Engineer: A lone phenylalanine sits among the arginines and histidines of this site, on a bacterial DUF433 domain-containing protein. The design is a helical minibinder of 83 residues.

The target sequence is: MSAVTYAHIEPDEQGRPIVSGTRFKVRLIAQDHVAHGRDAEEIRRHHPGLTLGQIHSALAYYYDHKDEMDRDLEERHRRVDRLRAESASEESPGRRRLRERGLIP

The starting design is: DKKKGIKKLIIVLDKIAEELSSSGLSSYKLQKIDDLIDELEDLENGKKANIEDIKEIGQEIIKMLKNKPQYDEFIEAFEDFLN

Computed backbone of the complex, before any changes:
């Protein structure tokens, strides 16, 4: 049961906040804002199907849940980094030689 | 074998997402890629994932990335995942 509701925002099947009728995740609007410094007008230009009302509601949700959402953004990066490290441990001899030559990390 | 396919897809999709984010072009493409990663992570973790959503999102991503050879790795990996 939610204590607070937001216009234009609803949970998906997994409880993740999305923009109603679009399945667009609030997290990615937040990522545009936080990681790229994009304001609502710039976000709207990159998302022609979203309104400023929808975008501002998503940003309000982000700021009301900032600690949790910041953790979610960081967790995605950490998880992918872990998968890349696992793949590198199974690295072919050819790729290993490229890394040893400094052509890849 | 299916677990390795899922992990490969996630890695390749993240690589494409980083490229598109750096270009500053389409956040819509980024959203679709992120949606697919979410579904693939759910599937990898044994959660109930919607296979039809994975298929639909992946095919939409292929259409957005068609005619660009740098994305052939994703297209091939996704088709292998579907059989």
């Amino acid at each position: 049961m939610s204590a607070v509701t937001y216009a234009h925002i609803e949970p998906d099947e997994q409880g993740r906040p999305i923009v109603s009728g679009t399945r667009f995740k609030v997290r990615l609007i937040a990522q545009d804002h936080v990681a790229h410094g994009r304001d609502a007008e710039e976000i709207r230009r990159h998302h022609p199907g979203l309104t400023l009302g929808q975008i501002h509601s998503a940003l309000a949700y982000y700021y009301d849940h900032k600690d949790e959402m910041d953790r979610d953004l960081e967790e995605r990066h950490r998880r992918v980094d872990r998968l890349r490290a696992e793949s590198a441990s199974e690295e072919s001899p050819g790729r290993r030689r490229l890394r040893e030559r400094g052509l890849i990390p | 074998d299916k677990k390795k396919g899922i992990k490969k897809l996630i890695i390749v999709l993240d690589k494409i997402a980083e490229e598109l984010s750096s270009s500053g072009l389409s956040s819509y493409k980024l959203q679709k890629i992120d949606d697919l990663i979410d579904e693939l992570e759910d599937l990898e973790n044994g959660k109930k994932a919607n296979i039809e959503d994975i298929k639909e999102i992946g095919q939409e991503i292929i259409k957005m990335l068609k005619n660009k050879p740098q994305y052939d790795e994703f297209i091939e990996a996704f088709e292998d995942f579907l059989n």

Analyst: All the structures and outcomes here are computed predictions, and real binding may differ. Every mutation is in the binder, and each variant builds on the running best.

Engineer: Binder D34 and D38, on helix 2, both form salt bridges with target K25, R27 and R76, and D38 also pairs with R16. Does a variant with D34E and D38Q gain or lose affinity?

Analyst: It loses predicted affinity and has no reliable placement on the target. D38Q removes a charge facing a basic patch, while D34E lengthens a closely engaged side chain, so either could be responsible. The starting design stays.

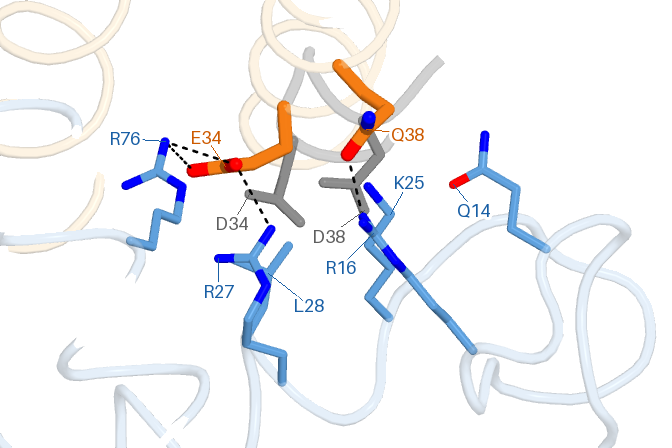
D34E and D38Q are shown with old side chains gray, new ones orange, and target residues including R16, K25, R27 and R76 blue. Throughout, dashed lines are the polar contacts of just the one model drawn; some don't hold up in repeat predictions, and the text doesn't count them.

Engineer: On helix 2, S27 rests against target H47, and Q31 against target F24. What is the expected outcome of S27A with Q31E?

Analyst: Probably unchanged binding, so neither is kept. A27 still meets H47, while E31 retains F24, hydrogen bonds to its backbone and reaches target R23. Preserved packing may explain the tolerance.

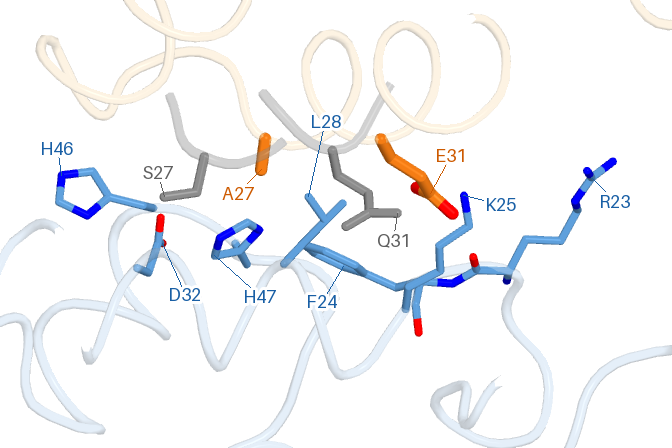
S27A and Q31E appear with target R23, F24, H46 and H47.

Engineer: Are E18R, Q31I, D34G and K48R bad news for binding? Q31 meets target F24 and D34 the basic patch, while E18 and K48 only graze target R84 and Q14, respectively.

Analyst: Yes, predicted binding suffers, and the variant is dropped. No dependable pose emerges. Glycine may destabilize helix 2, and arginine at 18 may repel R84, but the four mutations cannot be separated.

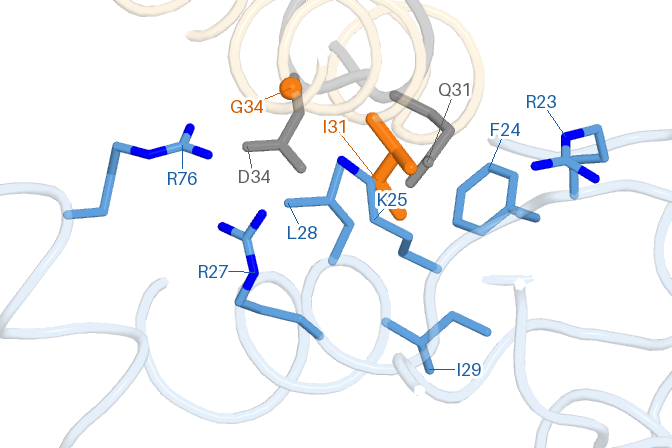
Q31I and D34G are laid onto the earlier design's pose beside target F24, K25, R27 and R76.

Engineer: Suppose someone swaps in D14M, E41D, D42N and D53E. D14 touches target V80 and pairs with R84, E41 pairs with target R76 and R79, and D42 with target R16. D53 has no regular partner. Is that an upgrade?

Analyst: No, more of a wash in the predictions, and nothing is carried forward. M14 keeps V80, D41 keeps R79, and N42 only brushes target Q14. Salt bridges disappear at no clear cost, which the contacts do not explain.

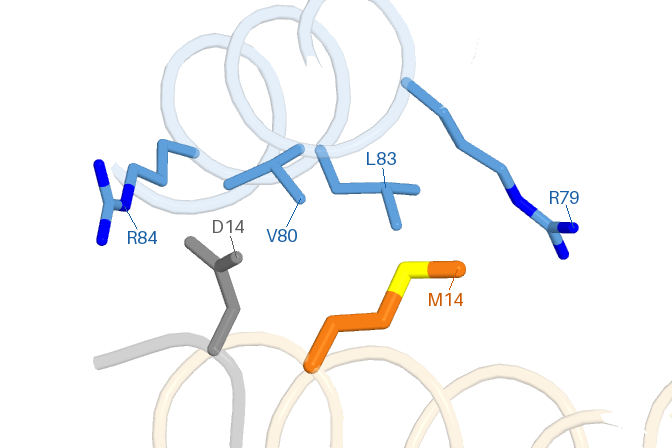
D14M is shown with target R79, V80, L83 and R84.

Engineer: S22 on helix 1 has no steady contact, and I37 on helix 2 leans on target R76. Do S22N and I37W reduce affinity?

Analyst: No, predicted affinity seems to increase, and this becomes the running best. W37 spans target R76 and V80, and N22 skims target H36 and R38. Binder L25 picks up target P48, while S21 loses its hydrogen bond to H36. The broad indole may improve packing in this pose, though N22 could contribute.

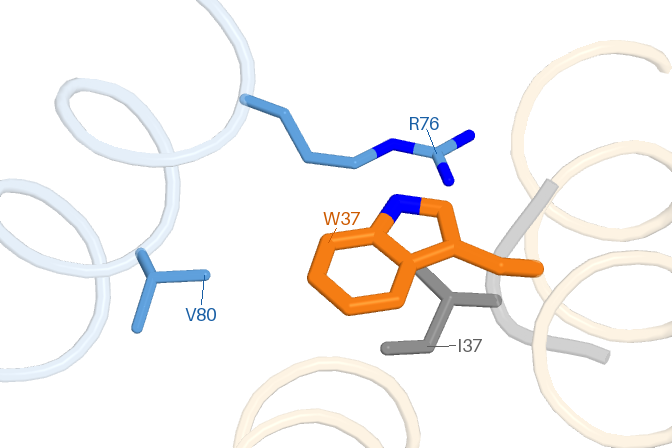
I37W is shown with target R76 and V80.

Engineer: Does a variant with I11V, N22D, Q31R and E44P gain or lose affinity? I11 lies against target L83 and R84, and N22 near target H36 and R38. Q31 now engages target R23 and the F24 backbone, and E44 pairs with target R79.

Analyst: It loses a great deal of predicted affinity and is discarded, with no convincing pose. Proline may disrupt helix 2 while removing a salt bridge, and arginine at 31 may repel R23.

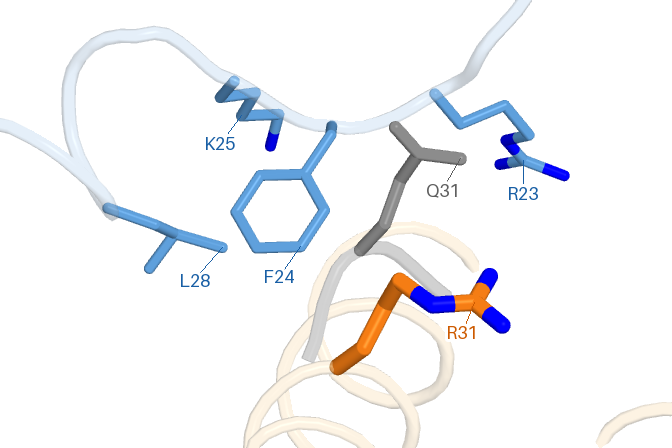
Q31R appears with target R23, F24, K25 and L28.

Engineer: What should we expect from I6S with Q31D? I6 on helix 1 hardly reaches target R79, and Q31 has that hydrogen bond to the target F24 backbone.

Analyst: Probably diminished binding, so the running best stands. The modelled placement is uncertain. Aspartate may be too short for a bond that glutamine and glutamate can both make, and serine may weaken the binder's own packing.

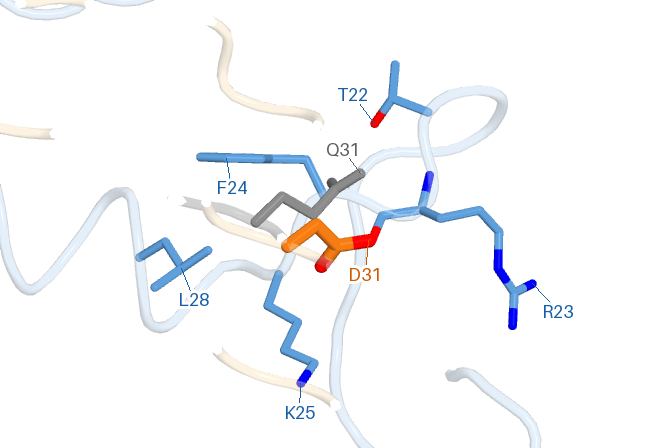
Q31D is drawn with target T22, R23, F24, K25 and L28.

Engineer: W37 covers target R76 and V80, while K55 on helix 3 makes no lasting contact. Is W37I with K55E bad news?

Analyst: Yes, modelled binding suffers, and W37 stays. I37 keeps R76 but misses V80. Binder S21 regains target H36, but D38 loses packing with target R16, and E44 its salt bridge to target R79. The smaller side chain plausibly fills this pose less well, although K55E may also matter.

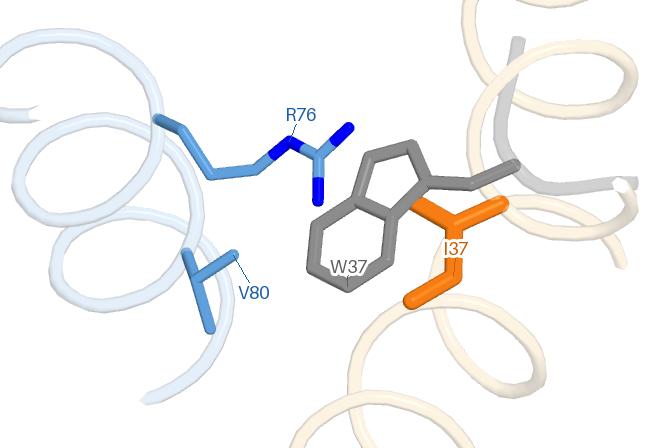
W37I is drawn with target R76 and V80.

Engineer: Would G24E, L25N, D34S and D35E be an upgrade? In the binder's loop, G24 grazes target H46 and L25 rests on target P48. D34 touches target L28 and pairs with K25, R27 and R76, and D35 also pairs with K25.

Analyst: Yes, a large predicted upgrade, and all four are carried forward. E24 meets target H46 and forms a salt bridge with R45, while N25 disengages. S34 keeps L28 and hydrogen bonds to R27, and the longer E35 pairs with target R23. Binder S21 and S27 gain hydrogen bonds to target H36 and H47, though Q31 loses its backbone bond. Spreading the acids across more of the basic surface may help, but no single mutation can take the credit.

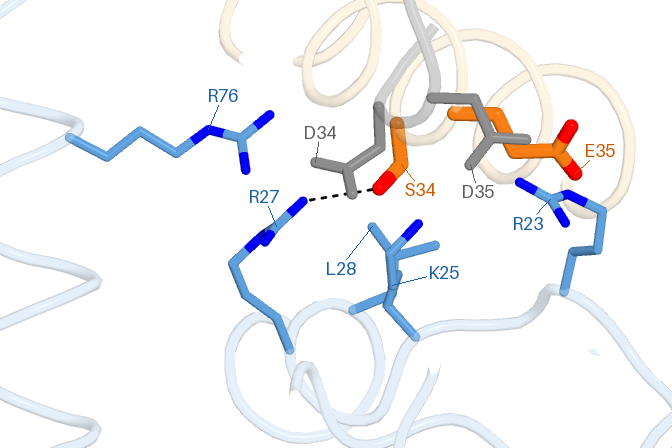
D34S and D35E appear with target R23, K25, R27, L28 and R76.

Engineer: Do I10V, D14N, N22L and K47S reduce affinity? I10 touches target L83, and D14 touches target V80 and pairs with R84. N22 skims target H36 and R38, and K47 target Q14.

Analyst: Yes, predicted affinity seems to fall sharply, so they are dropped. V10 and N14 keep the packing on L83 and V80, L22 remains peripheral, and S47 loses contact. The R84 salt bridge goes, but it also goes in the neutral variant containing D14M, so the contacts explain little of this fall.

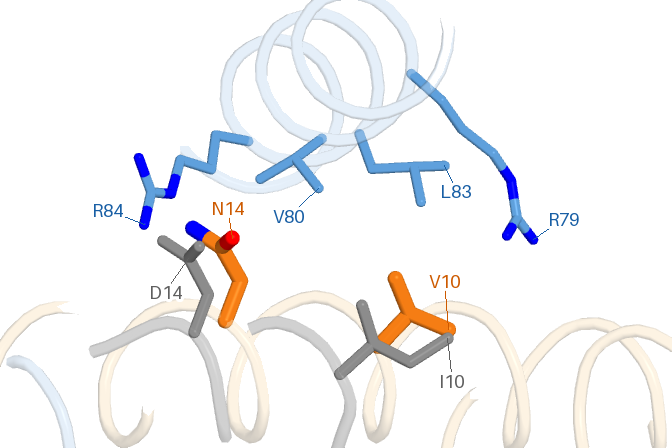
I10V and D14N are shown with target R79, V80, L83 and R84.

Engineer: I11 sits against target L83 and R84, and E35 pairs with target R23. Does I11L with E35R gain or lose affinity?

Analyst: It loses heavily in the predictions and is set aside, without a trustworthy pose. E35R puts a positive charge opposite an arginine, the likeliest cause, though leucine's different shape may also fit poorly.

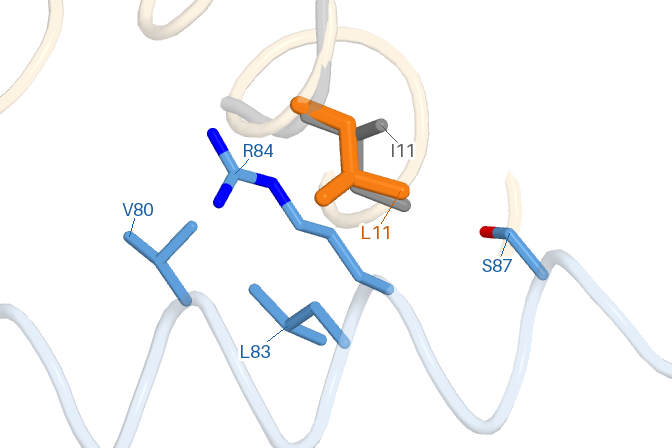
I11L appears with target V80, L83, R84 and S87.

Engineer: What is the expected outcome of K7E with D42N? K7 on helix 1 lies along target L83, and D42 pairs with target R16.

Analyst: Probably diminished binding, and neither is kept. E7 retains L83 but sits near the like charge of target E86, and N42 loses its partner. Since D42N also appears in a neutral variant, repulsion at position 7 is a reasonable suspect.

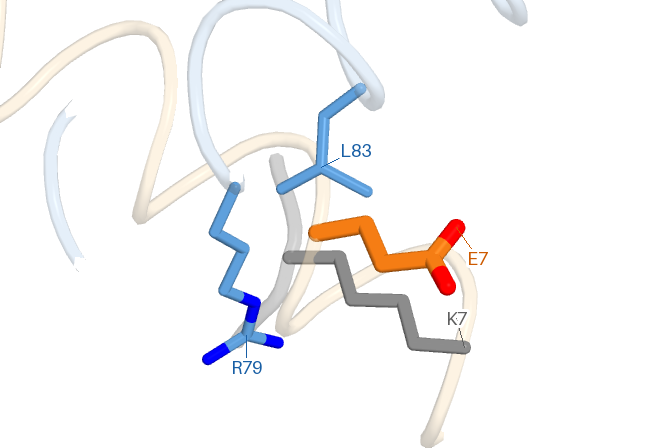
K7E is shown with target R79 and L83.

Engineer: Frankly, is L30F with D42L bad news? L30 on helix 2 lightly touches target L28 and H47, and D42 still pairs with target R16.

Analyst: Yes, predicted binding suffers badly, and the running best holds. With no settled pose, the cause is a guess: leucine cannot form the salt bridge, and phenylalanine may crowd the interface.

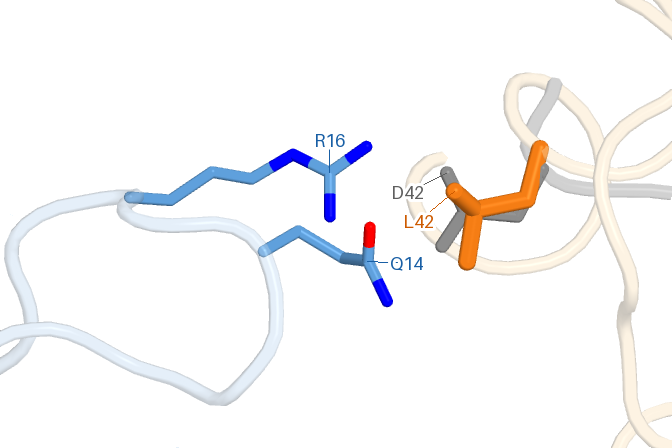
D42L is laid onto the earlier design's pose beside target Q14 and R16.

Engineer: Suppose I11H and K47Q go in, where I11 meets target L83 and R84, and loop residue K47 brushes target Q14. Is that an upgrade?

Analyst: No, a steep predicted downgrade, so both are dropped. The binder finds no clear placement. Polar histidine is probably a poor substitute for an aliphatic side chain against L83, although K47Q is not ruled out.

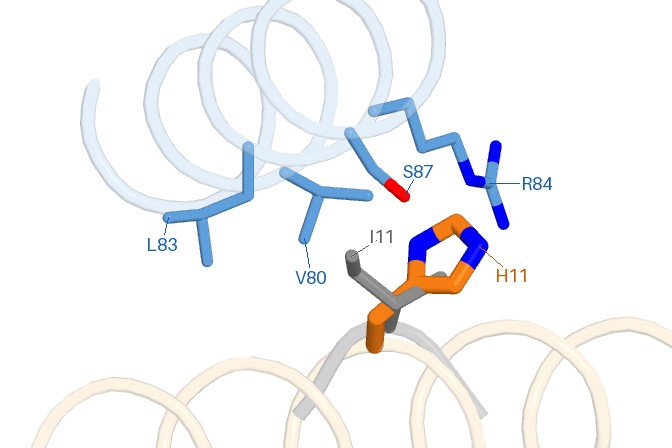
I11H is laid onto the earlier design's pose with target V80, L83, R84 and S87.

Engineer: Do I11V and W37I reduce affinity? I11 has those same contacts, and W37 now rests only on target V80.

Analyst: No, computed affinity seems to increase, and both join the running best. V11 nestles among target R79, V80 and L83, while I37 just grazes target R27 and R76. Binder D14 moves from V80 to pair with R76, K15 gains V80, and K7 and I10 leave L83. The smaller side chains may let helix 1 settle differently. Each mutation also occurs in a losing variant, so the benefit seems to depend on the surrounding sequence.

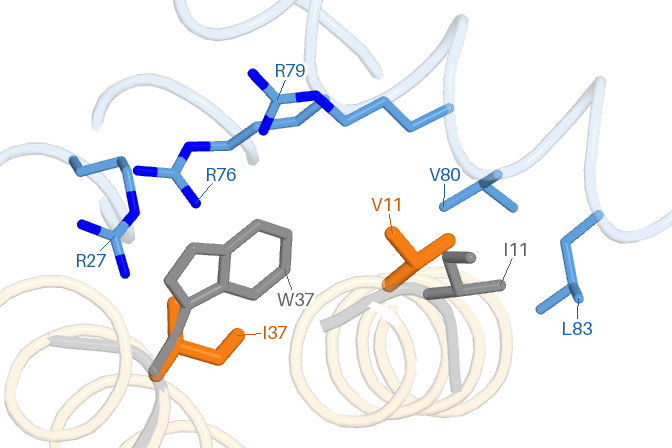
I11V and W37I are shown with the old binder laid onto the new pose, beside target R27, R76, R79, V80 and L83.

Engineer: S21 hydrogen bonds to target H36 and, through backbone, to R38. D42 touches target Q14 and pairs with R16. Does S21D with D42Q gain or lose affinity?

Analyst: It loses much of its predicted affinity and is not kept. No reliable pose remains. A larger, charged aspartate may not fit the serine's place, and glutamine gives up the charge facing R16.

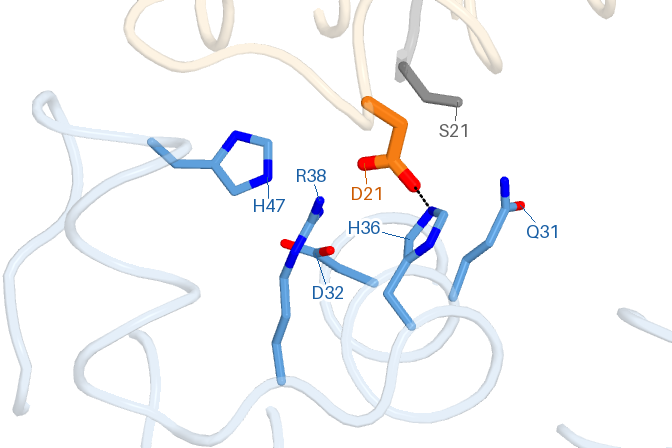
S21D appears with target D32, H36, R38 and H47.

Engineer: What is expected from V12I with D42Y? V12 on helix 1 scarcely reaches target L83, and D42 engages target Q14 and R16.

Analyst: Probably diminished binding, leaving the running best in place. I12 stays marginal, and Y42 keeps Q14 without the salt bridge. Binder N22 gains a hydrogen bond to target H36, but L30 comes off target L28. The lost charge and packing may both count.

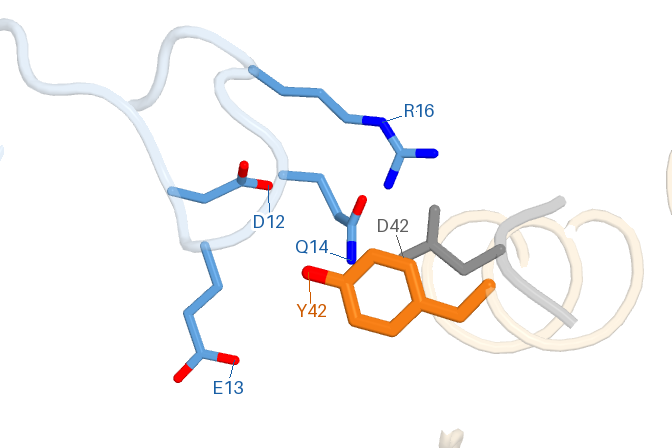
D42Y is drawn with target D12, E13, Q14 and R16.

Engineer: Are E18K, S27K, Q31E and D53E bad news? E18 now hydrogen bonds to target H77, touches V80 and pairs with R84. S27 hydrogen bonds to target H47, Q31 rests on target F24, and D53 brushes target R23.

Analyst: Yes, predicted binding suffers severely, with no credible pose, and the variant is dropped. Q31E and D53E each appear in neutral variants, so suspicion falls on the lysines. One reverses the charge facing R84, and the other may be too long beside H47.

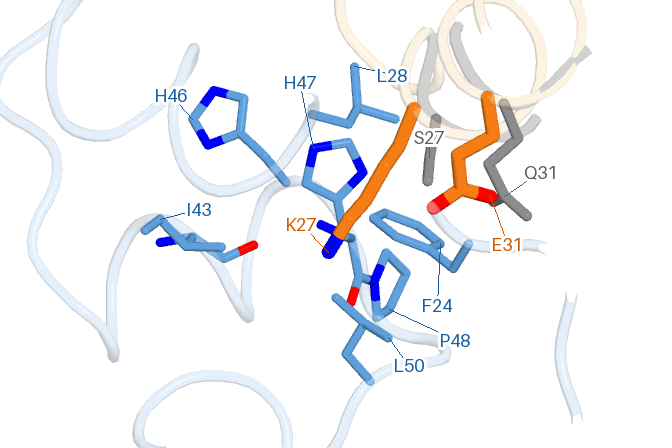
S27K and Q31E are laid onto the earlier design's pose near target F24, L28, H46 and H47.

Engineer: Which design is best overall?

Analyst: The one carrying I11V, S22N, G24E, L25N, D34S and D35E, with position 37 back at isoleucine. It is predicted to bind far better than the start.

Its sequence is: DKKKGIKKLIVVLDKIAEELSNSENSSYKLQKISELIDELEDLENGKKANIEDIKEIGQEIIKMLKNKPQYDEFIEAFEDFLN

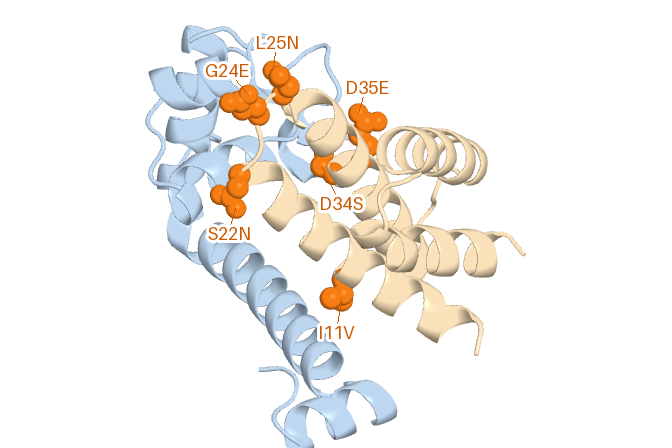
The final complex shows the target in pale blue, the binder in pale orange, and side chains that differ from the start as orange spheres.

Engineer: What does this target want from a binder?

Analyst: The predictions favor acids along helix 2 facing the basic surface: E35 for target R23, D38 for R16, K25 and R27, E41 for R76, and D42 for R16. Not every salt bridge is essential, since the best design has serine at 34, and an early variant tolerates asparagine at 42.

On helix 1, they favor a compact aliphatic residue at 11 against target R79, V80 and L83, with binder K15 packing alongside and acids at 14 and 18 for target R76 and R84. Small serines at 21 and 27 suit target H36 and H47, while binder L30 and Q31 cover target L28 and F24. The preferred size at 37 seems to depend on how helix 1 sits.

Because the mutations come in groups, the warnings are inferences. The predictions disfavor positive charges at binder positions 18, 27, 31 and 35, acids at 7 and 21, histidine at 11, bulky uncharged residues at 42, and glycine or proline in helix 2.